User: A loop phenylalanine stands out at this site on UPF0102 protein CA_C1763 from Clostridium acetobutylicum, beside a helix bearing tyrosines and positive charges. How does this nanobody meet it?

Target: MHRLNKKAGDYGEKAAEIYLKKSGYTILNRNFRCFLGEVDIIAKNKDYITFVEVKSRWSDTYGLPCEAVNYRKKLKIYRTAKYYIASKSLINYNFRFDVIEVILNHQNDSYDLKFIENAFQI

Starting nanobody: ELQLVESGGGLVQAGGSLTVSCAASGRSIRNFVLGWSRQAPGKERELVAVIFNTGDTEYADTVKGRFTISRDNAKNTLYLQMNSLKPEDTAMYYCAANDVDDANDVYWGQGTQVTVSG

Folding the sequences together gives this model.
């Protein structure tokens, strides 16, 4: 059992990726970085490209409210997304910013996942 | 290899203006996203302004309306025009660059000091 030594984020990002693929998304990139910031998952569905922030924790931290994406974090995600769009010469797409919340359960290796489309706009 | 060298920093009175420059060498900046960040003693480095290879610009809220970022691809140079300077603008100013074709490579200059008195 490695639950205490593993970051919830590693599991949460894997869970989010699986969920997105099952929901019809194509994963374009993971953990994309530039000098402006980073984005956890970049994915495509139909004519949308979404920049996804994954928020995860273990269920034994259950009493804590899920932290909202603050303004400074939103700006970093937004600027990184503009960089990605430029670097890939993306055209004919709509762009969206989503949040995936993952609550991981130590007891049975299960998770609860909430996909929040259009979680923020700049 | 891209090298970045800032210049133009100095001491200026509050309310004054100053232009800092970043001369690039080794490669053309044409295909780069360029930016200015600053760091005051005891504070985190913060983004000041960015100019994309498309010409689009973004500014930190603290400098909007006072600072203007620009680039001259022919001279291989990035500029930051700073107007209505305040003591809180006092910081080391760094230029930065990312090649749009290689997002993992970041280039930084050594910085130029801007000090606003009064």
């Amino acid at each position: 059992m490695h639950r205490l030594n593993k970051k919830a984020g590693d599991y949460g990002e894997k869970a989010a990726e699986i969920y997105l693929k099952k929901s019809g998304y194509t994963i374009l990139n993971r953990n994309f970085r530039c000098f402006l910031g980073e984005v956890d998952i970049i994915a495509k569905n139909k004519d949308y490209i979404t920049f996804v922030e994954v928020k995860s924790r273990w269920s034994d931290t259950y009493g804590l409210p899920c932290e909202a994406v603050n303004y400074r974090k939103k700006l970093k995600i937004y600027r990184t997304a503009k960089y990605y769009i430029a670097s890939k010469s993306l055209i004919n797409y709509n762009f969206r910013f989503d949040v995936i919340e993952v609550i991981l359960n130590h007891q049975n290796d299960s998770y609860d996942l909430k996909f929040i489309e259009n979680a923020f706009q700049i | 290899e891209l090298q970045l060298v800032e210049s133009g920093g100095g001491l200026v009175q509050a309310g004054g203006s100053l232009t800092v420059s970043c001369a690039a060498s080794g490669r053309s900046i044409r295909n780069f996203v360029l930016g200015w960040s600053r760091q005051a003693p005891g504070k985190e480095r913060e983004l000041v302004a960015v100019i994309f290879n498309t010409g689009d610009t973004e500014y930190a809220d603290t400098v909007k309306g006072r600072f203007t970022i620009s680039r001259d691809n022919a001279k291989n140079t990035l500029y930051l025009q700073m107007n209505s300077l305040k003591p809180e603008d006092t910081a080391m100013y760094y230029c930065a660059a990312n090649d749009v074709d290689d997002a993992n490579d970041v280039y930084w200059g050594q910085g130029t000091q801007v000090t606003v008195s009064g």

Expert: All structures and binding effects here come from computation rather than measurement. That phenylalanine, target Phe35, is surrounded by the binder's Val33 in CDR1 and Ala96, Asn98 and Val106 in CDR3. Its neighbor, target Leu36, rests against binder Leu47, Val50 and Phe52. The target helix offers Tyr83 to all three CDRs, and Tyr78, Arg79 and Lys82 to CDR2. Each step makes a swap in the incumbent, the best design so far.

User: Binder Phe52, in CDR2, lies against target Leu36, Lys82 and Tyr83. Does F52P leave binding unchanged?

Expert: No, predicted binding goes down, so Phe52 stays. The variant has no reliable placement on the target. Proline probably cannot cover the surface that the aromatic ring does, and it also constrains the backbone.

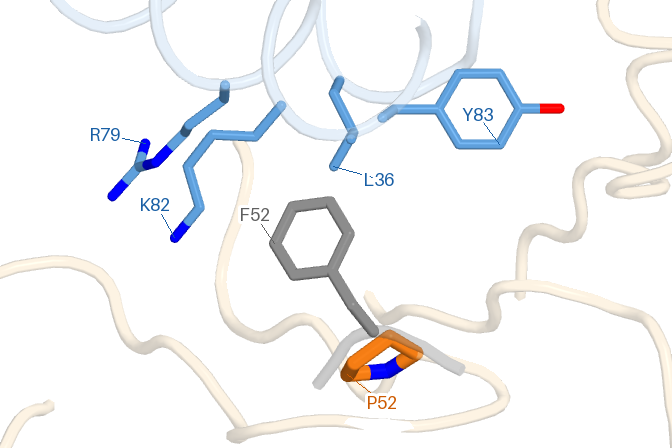
F52P, with the old side chain in gray, the new one in orange, and target Leu36, Arg79, Lys82 and Tyr83 in blue. Throughout, dashed lines are the polar contacts of just the one model drawn; some don't hold up in repeat predictions, and the text doesn't count them.

User: If that same ring were replaced through F52E, would the binder lose grip?

Expert: Yes, its grip is predicted to loosen greatly, and how it would sit is uncertain. Although target Lys82 is nearby, glutamate likely pays heavily for bringing a charge against Leu36 and Tyr83.

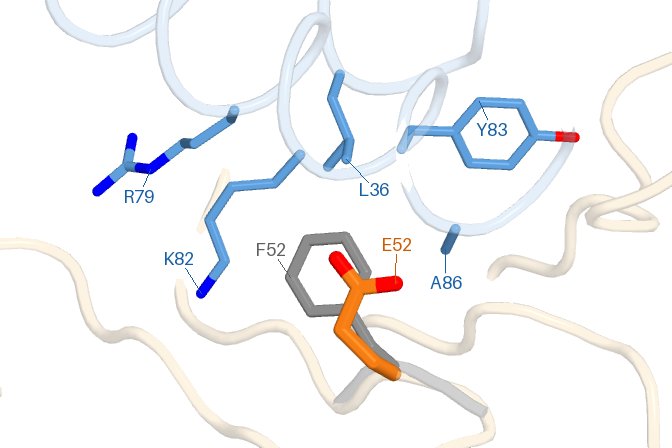
F52E laid onto the earlier pose, beside target Leu36, Lys82 and Tyr83.

User: Binder Val33, in CDR1, touches target Phe35 and Tyr83. Would V33R bind better or worse than the incumbent?

Expert: Far worse, by prediction, so Val33 remains. No dependable bound arrangement emerges. A compact, nonpolar valine suits a space bordered by aromatic rings, whereas arginine is probably too long and too costly to remove from water.

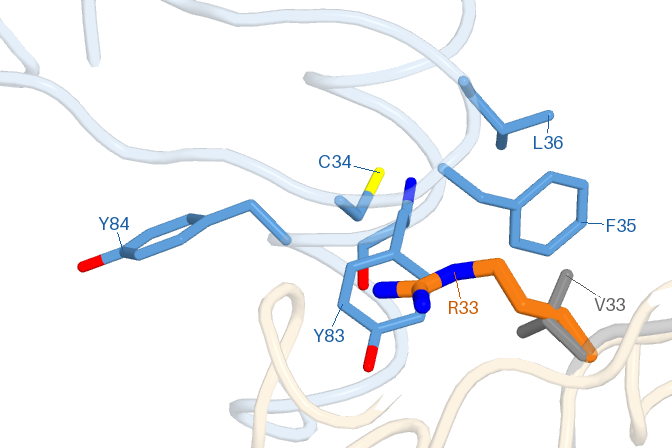
V33R laid onto the earlier pose, beside target Phe35, Leu36 and Tyr83.

User: Binder Glu58, in CDR2, hydrogen-bonds to target Tyr78 and forms a salt bridge with Lys82. Is E58R predicted to bind more strongly?

Expert: No, it is predicted to bind much more weakly, and its contacts cannot be assigned with confidence. Reversing the charge plausibly turns attraction into repulsion near target Arg79 and Lys82.

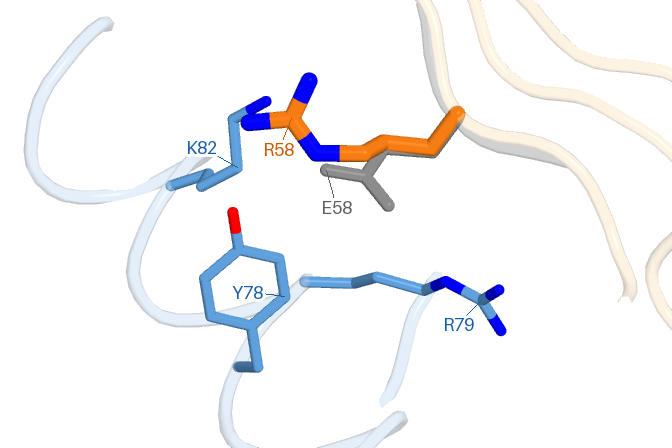
E58R laid onto the earlier pose, beside target Tyr78, Arg79 and Lys82.

User: Evaluate E58I, at the same glutamate: better binder, worse binder, or equivalent?

Expert: A far worse binder in the prediction, again without a trustworthy pose. Isoleucine's side chain can form neither a hydrogen bond nor a salt bridge, which suggests that losing the acid is costly even without added repulsion.

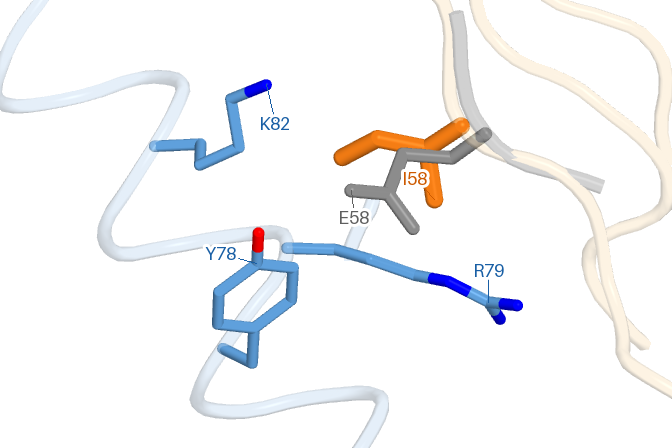
E58I with target Tyr78, Arg79 and Lys82.

User: Return to binder Phe52 and its contacts with target Leu36, Lys82 and Tyr83. How does F52R bind compared with the incumbent?

Expert: It is expected to bind far more weakly, so the starting design is still the incumbent. The variant's placement is unresolved. Arginine likely fits this nonpolar patch poorly, and it brings a positive charge toward an already positive helix.

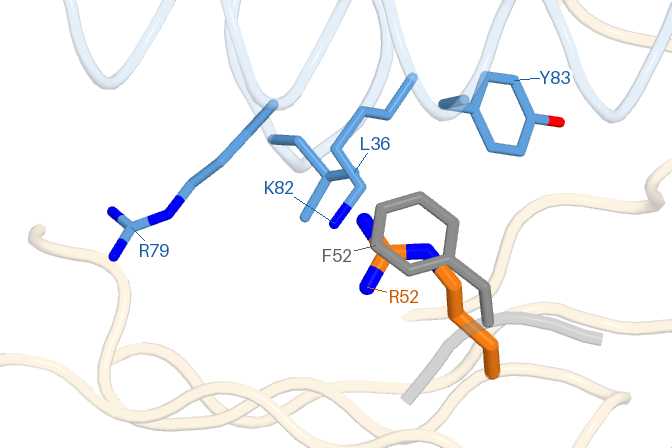
F52R with target Leu36, Arg79, Lys82 and Tyr83.

User: E58D shortens the binder acid that reaches target Tyr78 and Lys82. Does it leave binding unchanged?

Expert: No, predicted binding goes up, and E58D is carried forward. Asp58 gives up those contacts for a salt bridge with target Arg79. Taken with the arginine and isoleucine results, this suggests that the position needs a negative charge, and that the shorter side chain places it better.

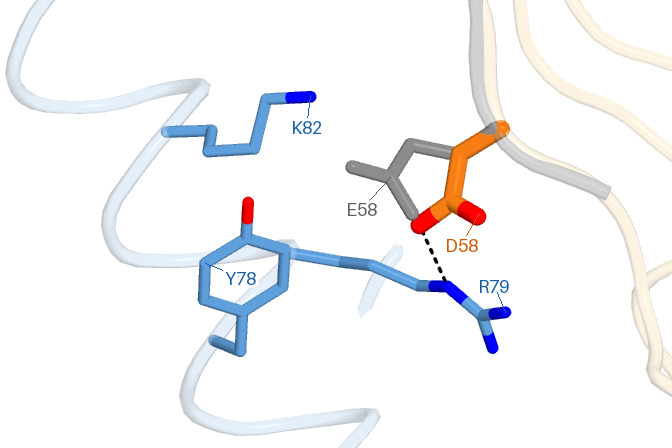
E58D with target Tyr78, Arg79 and Lys82.

User: F52Y adds a hydroxyl to the binder ring touching target Leu36, Lys82 and Tyr83. Would that variant lose grip?

Expert: No, its modelled grip stays about the same, and the incumbent keeps Phe52. Tyr52 preserves the packing and adds a hydrogen bond to the backbone of target Arg79. That bond may only repay the cost of taking the hydroxyl out of water.

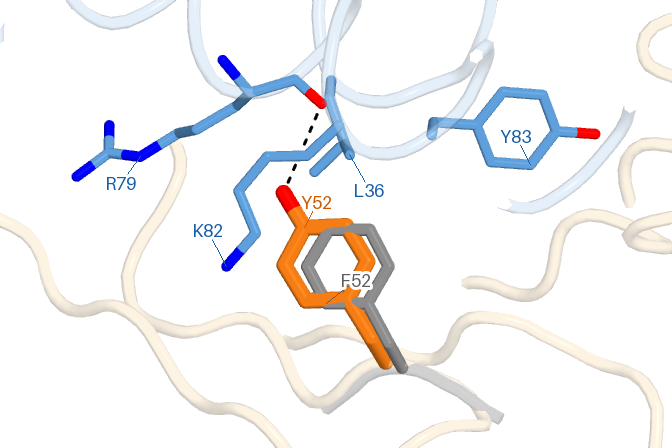
F52Y with target Leu36, Arg79, Lys82 and Tyr83.

User: Would F52M, which puts a flexible nonpolar chain on that patch, bind better or worse than the incumbent?

Expert: Worse, according to the prediction. Met52 still touches target Lys82 and Tyr83 but loses Leu36, while binder Leu47 and Val50 pick up target Phe35. A broad, rigid ring seems to fill this space better than a flexible chain.

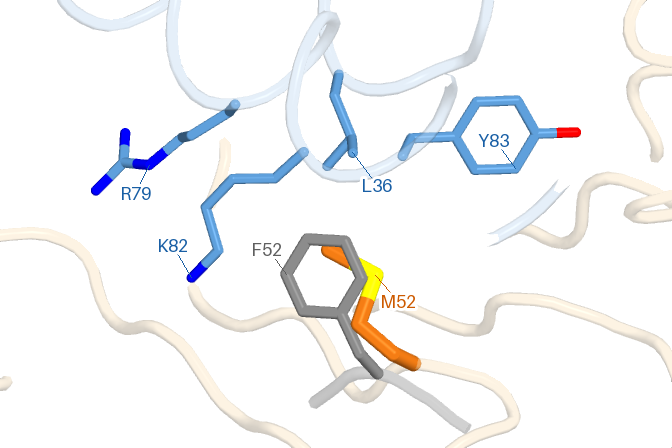
F52M with target Leu36, Arg79, Lys82 and Tyr83.

User: Is F52D, with a short acid in place of that ring, predicted to bind more strongly?

Expert: No, the prediction is weaker binding. Asp52 makes no lasting contact with the target, although binder Leu47 and Val50 gain target Phe35, and binder Val106 gains target Cys34. Those additions apparently cannot replace the ring: of the swaps here, only aromatic tyrosine keeps pace with phenylalanine.

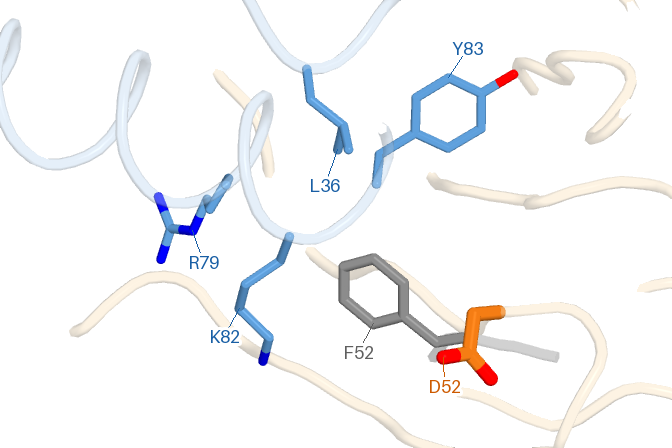
F52D with target Leu36, Arg79, Lys82 and Tyr83.

User: Binder Asn98, in CDR3, nestles against target Cys34, Phe35 and Tyr83 and hydrogen-bonds to the Phe35 backbone. Is N98K better, worse, or equivalent?

Expert: It is predicted to be a much worse binder, so Asn98 stays. There is no reliable pose to inspect. Lysine is probably too long to reproduce the amide's hydrogen bond, and it would carry a charge in among aromatic rings.

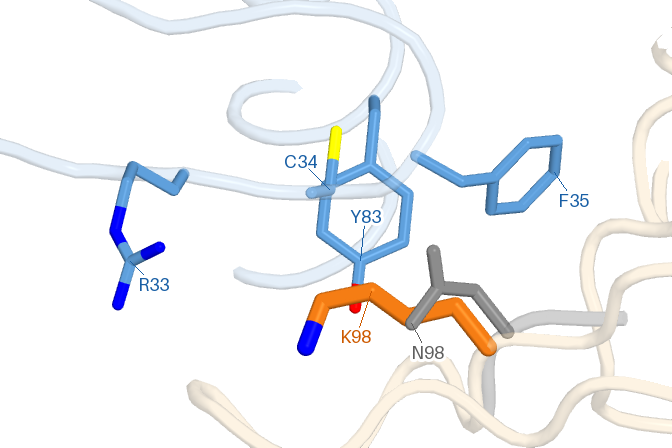
N98K with target Arg33, Cys34, Phe35 and Tyr83.

User: Next door, binder Asp99 hydrogen-bonds through its backbone to target Tyr83. Describe how D99S binds compared with the incumbent.

Expert: It is computed to bind more tightly, making E58D+D99S the incumbent. Ser99 keeps the same backbone bond, so the contacts do not explain the gain. One possibility is that removing a negative charge eases repulsion within the aspartate-rich CDR3.

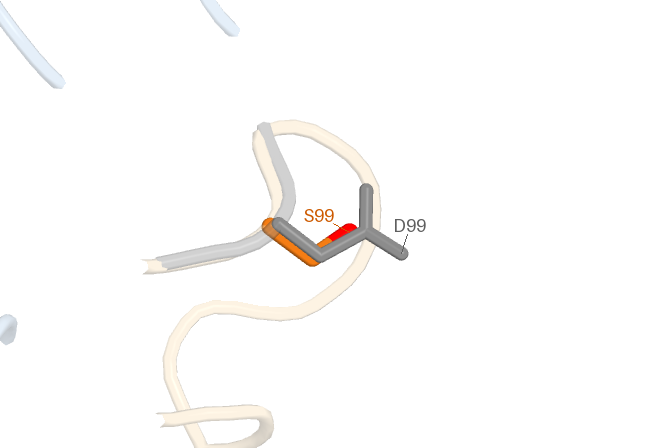
D99S, with no target residue close enough to be drawn.

User: Binder Val100, also in CDR3, rests on target Ser87. Does V100L leave binding unchanged?

Expert: No, modelled binding goes up, and the incumbent becomes E58D+D99S+V100L. Leu100 touches target Tyr83 and Ala86 as well as Ser87, while binder Phe52 loses contact with target Leu36. Leucine's extra reach likely lets it cover enough of the helix to outweigh that loss.

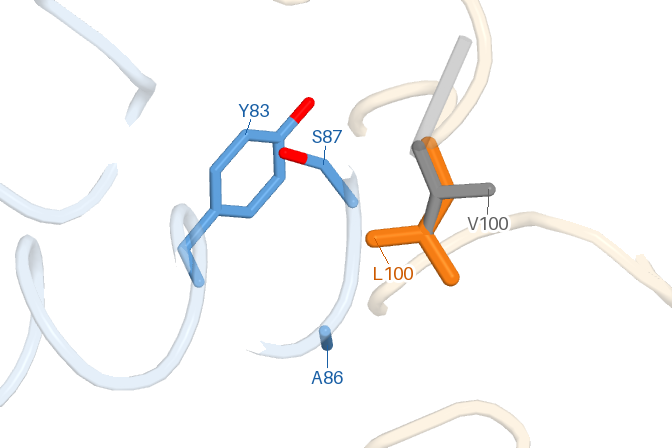
V100L with target Tyr83, Ala86 and Ser87.

User: Binder Ala103, further along CDR3, touches target Phe32 and Tyr83. If A103L were made, would it lose grip?

Expert: Yes, its grip is expected to loosen, so Ala103 stays. Leu103 keeps those partners and adds target Tyr84 and Ser87. Binder Leu47 and Val50 also gain target Phe35, and binder Asn98 gains target Cys34. However, the variant loses the incumbent's salt bridge from binder Asp56 to target Lys82 and its hydrogen bond from Asn98 to target Tyr83. The extra bulk may shift the interface, trading well-placed polar bonds for less useful packing.

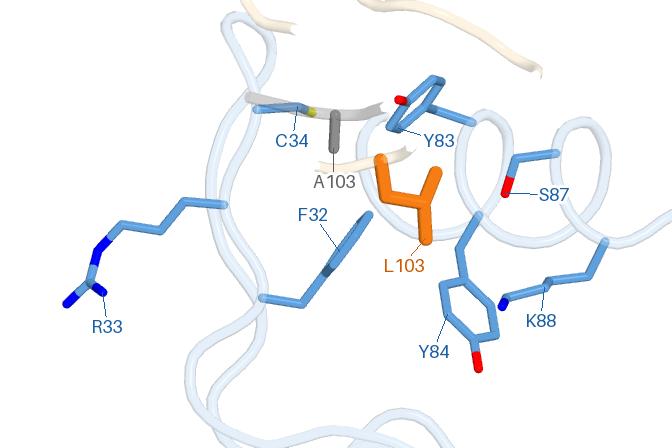
A103L with target Phe32, Tyr83, Tyr84 and Ser87.

User: Binder Asn98 now sits against target Phe35 and Tyr83, hydrogen-bonding to Tyr83 and to the Phe35 backbone. Would N98Y bind better or worse than the incumbent?

Expert: Far worse, as modelled. Tyr98 touches only target Phe35 and makes neither bond. Binder Leu47 leaves target Leu36 and Arg79 for Phe35, and binder Asp61 loses its hydrogen bond to target Tyr71. Binder Val50 and Asp58 gain packing against target Phe35 and Arg79, respectively. Such scattered changes suggest that the large ring unseats the nanobody.

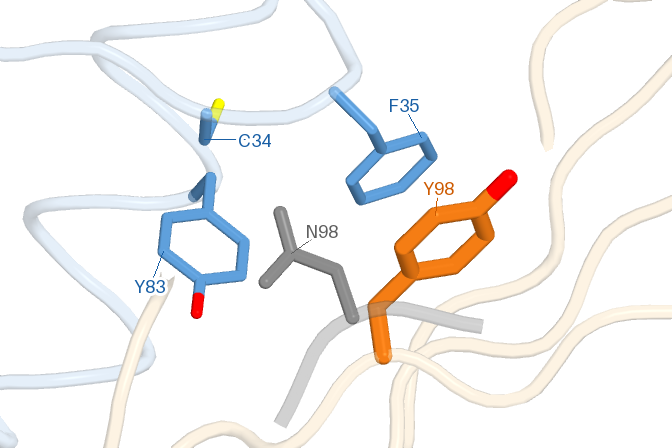
N98Y with target Cys34, Phe35 and Tyr83.

User: The binder's Gly35, in CDR1, only grazes the target's Phe35. Is G35R predicted to bind more strongly?

Expert: No, predicted binding is much weaker, so glycine remains. Arg35 and binder Val50 meet target Phe35, binder Phe52 regains target Leu36, and binder Asp58 leans on target Arg79. But binder Leu47 and Val50 both lose Leu36, and Leu47 loses Arg79 too. Having no side chain, glycine probably leaves room for the target loop to settle in.

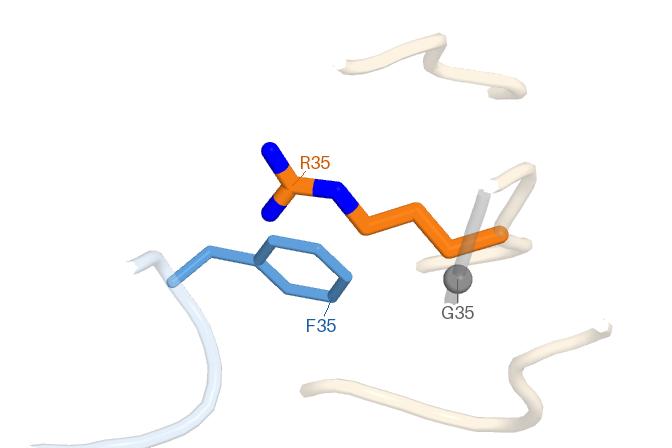
G35R with target Phe35.

User: Evaluate N98W, replacing the binder amide bonded to target Phe35 and Tyr83: better, worse, or equivalent?

Expert: A far worse binder, by prediction. Trp98 retains only packing against target Phe35. Binder Leu47 again trades target Leu36 and Arg79 for Phe35, binder Val50 loses Leu36, and binder Asp58 gains packing against Arg79. Lysine, tyrosine and tryptophan all fare badly here, pointing to a need for asparagine's small size and hydrogen-bonding geometry.

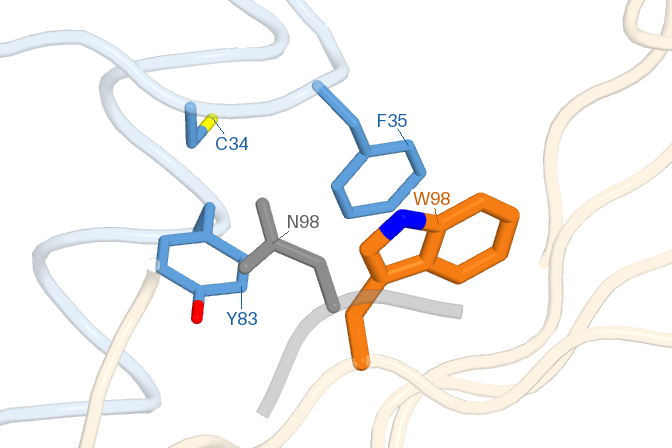
N98W with target Cys34, Phe35 and Tyr83.

User: Binder Thr57, in CDR2, just brushes target Lys82. How does T57D bind compared with the incumbent?

Expert: It is expected to bind about as well, and Thr57 is kept. Asp57 forms no persistent contact with the target. An acid near a positive helix seems to offer little unless it is positioned to pair with a charge.

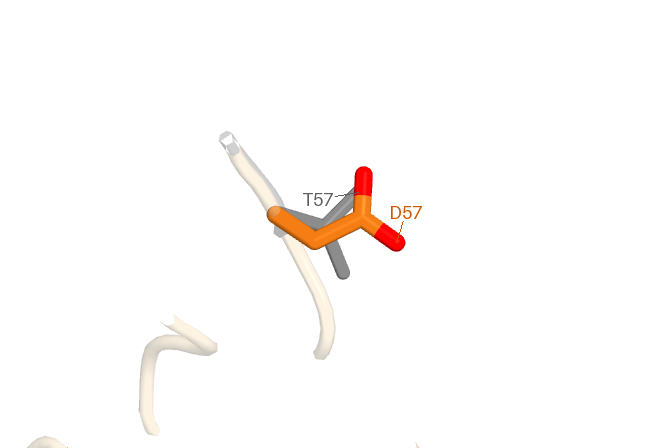
T57D, with no target residue close enough to be drawn.

User: Binder Ser99 holds target Tyr83 through a backbone hydrogen bond. Does S99N leave binding unchanged?

Expert: Yes, predicted binding is essentially unchanged, so Ser99 stays. Asn99 keeps the backbone bond. Elsewhere, binder Trp108 gains contact with target Phe35, and binder Asp56 loses its salt bridge to target Lys82. These changes may offset each other, and either small, neutral polar residue appears to suit the position.

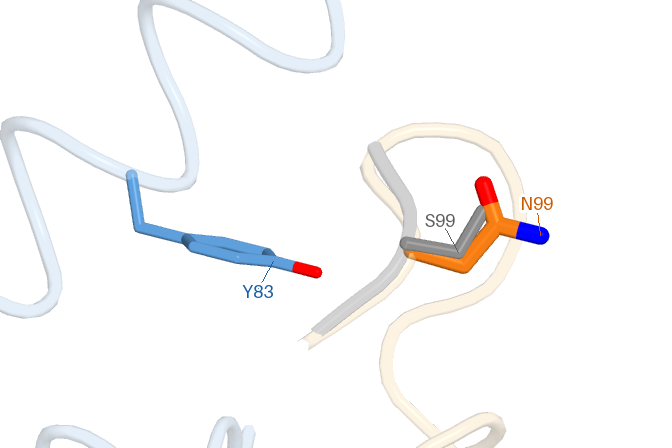
S99N with target Tyr83.

User: Which design ranks best overall?

Expert: E58D+D99S+V100L, which is predicted to bind far better than the starting design and has a confidently modelled interface.

Its sequence: ELQLVESGGGLVQAGGSLTVSCAASGRSIRNFVLGWSRQAPGKERELVAVIFNTGDTDYADTVKGRFTISRDNAKNTLYLQMNSLKPEDTAMYYCAANSLDDANDVYWGQGTQVTVSG

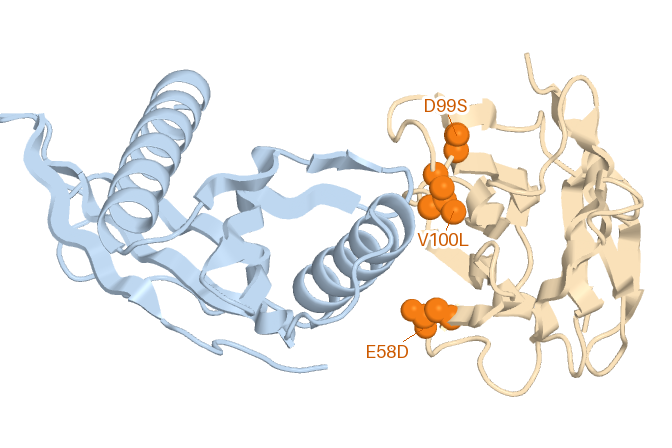
The whole final complex, with the target in pale blue, the binder in pale orange and the side chains of E58D+D99S+V100L as orange spheres.

User: What does this target want from a binder?

Expert: The predictions favor a close, uncrowded fit around target Phe35 and Tyr83. On the binder, that means compact, nonpolar Val33, small Gly35 and Ala103, and Asn98 hydrogen-bonding to both target residues. Binder position 99 bonds through its backbone and does well with neutral serine or asparagine.

Along the target helix, they favor an aromatic ring at binder position 52, against Lys82, Tyr83 and Ala86, and leucine at position 100, covering Tyr83, Ala86 and Ser87. They also favor a short acid at binder position 58, paired with target Arg79.

Other modelled contacts support the interface, though no swap tests them directly. Binder Leu47 and Val50 cover target Leu36, binder Ala96 meets target Phe35, and binder Asp56, Tyr59 and Asp61 make polar links to target Lys82, Arg79 and Tyr71, respectively.

The predictions argue against charged or nonaromatic residues at binder position 52, losing the acid at 58, and large side chains at 33, 35, 98 or 103. Extra bulk appears useful where it reaches more of the helix, and harmful where it displaces the hydrogen bonds, salt bridges and loop packing that seat the nanobody.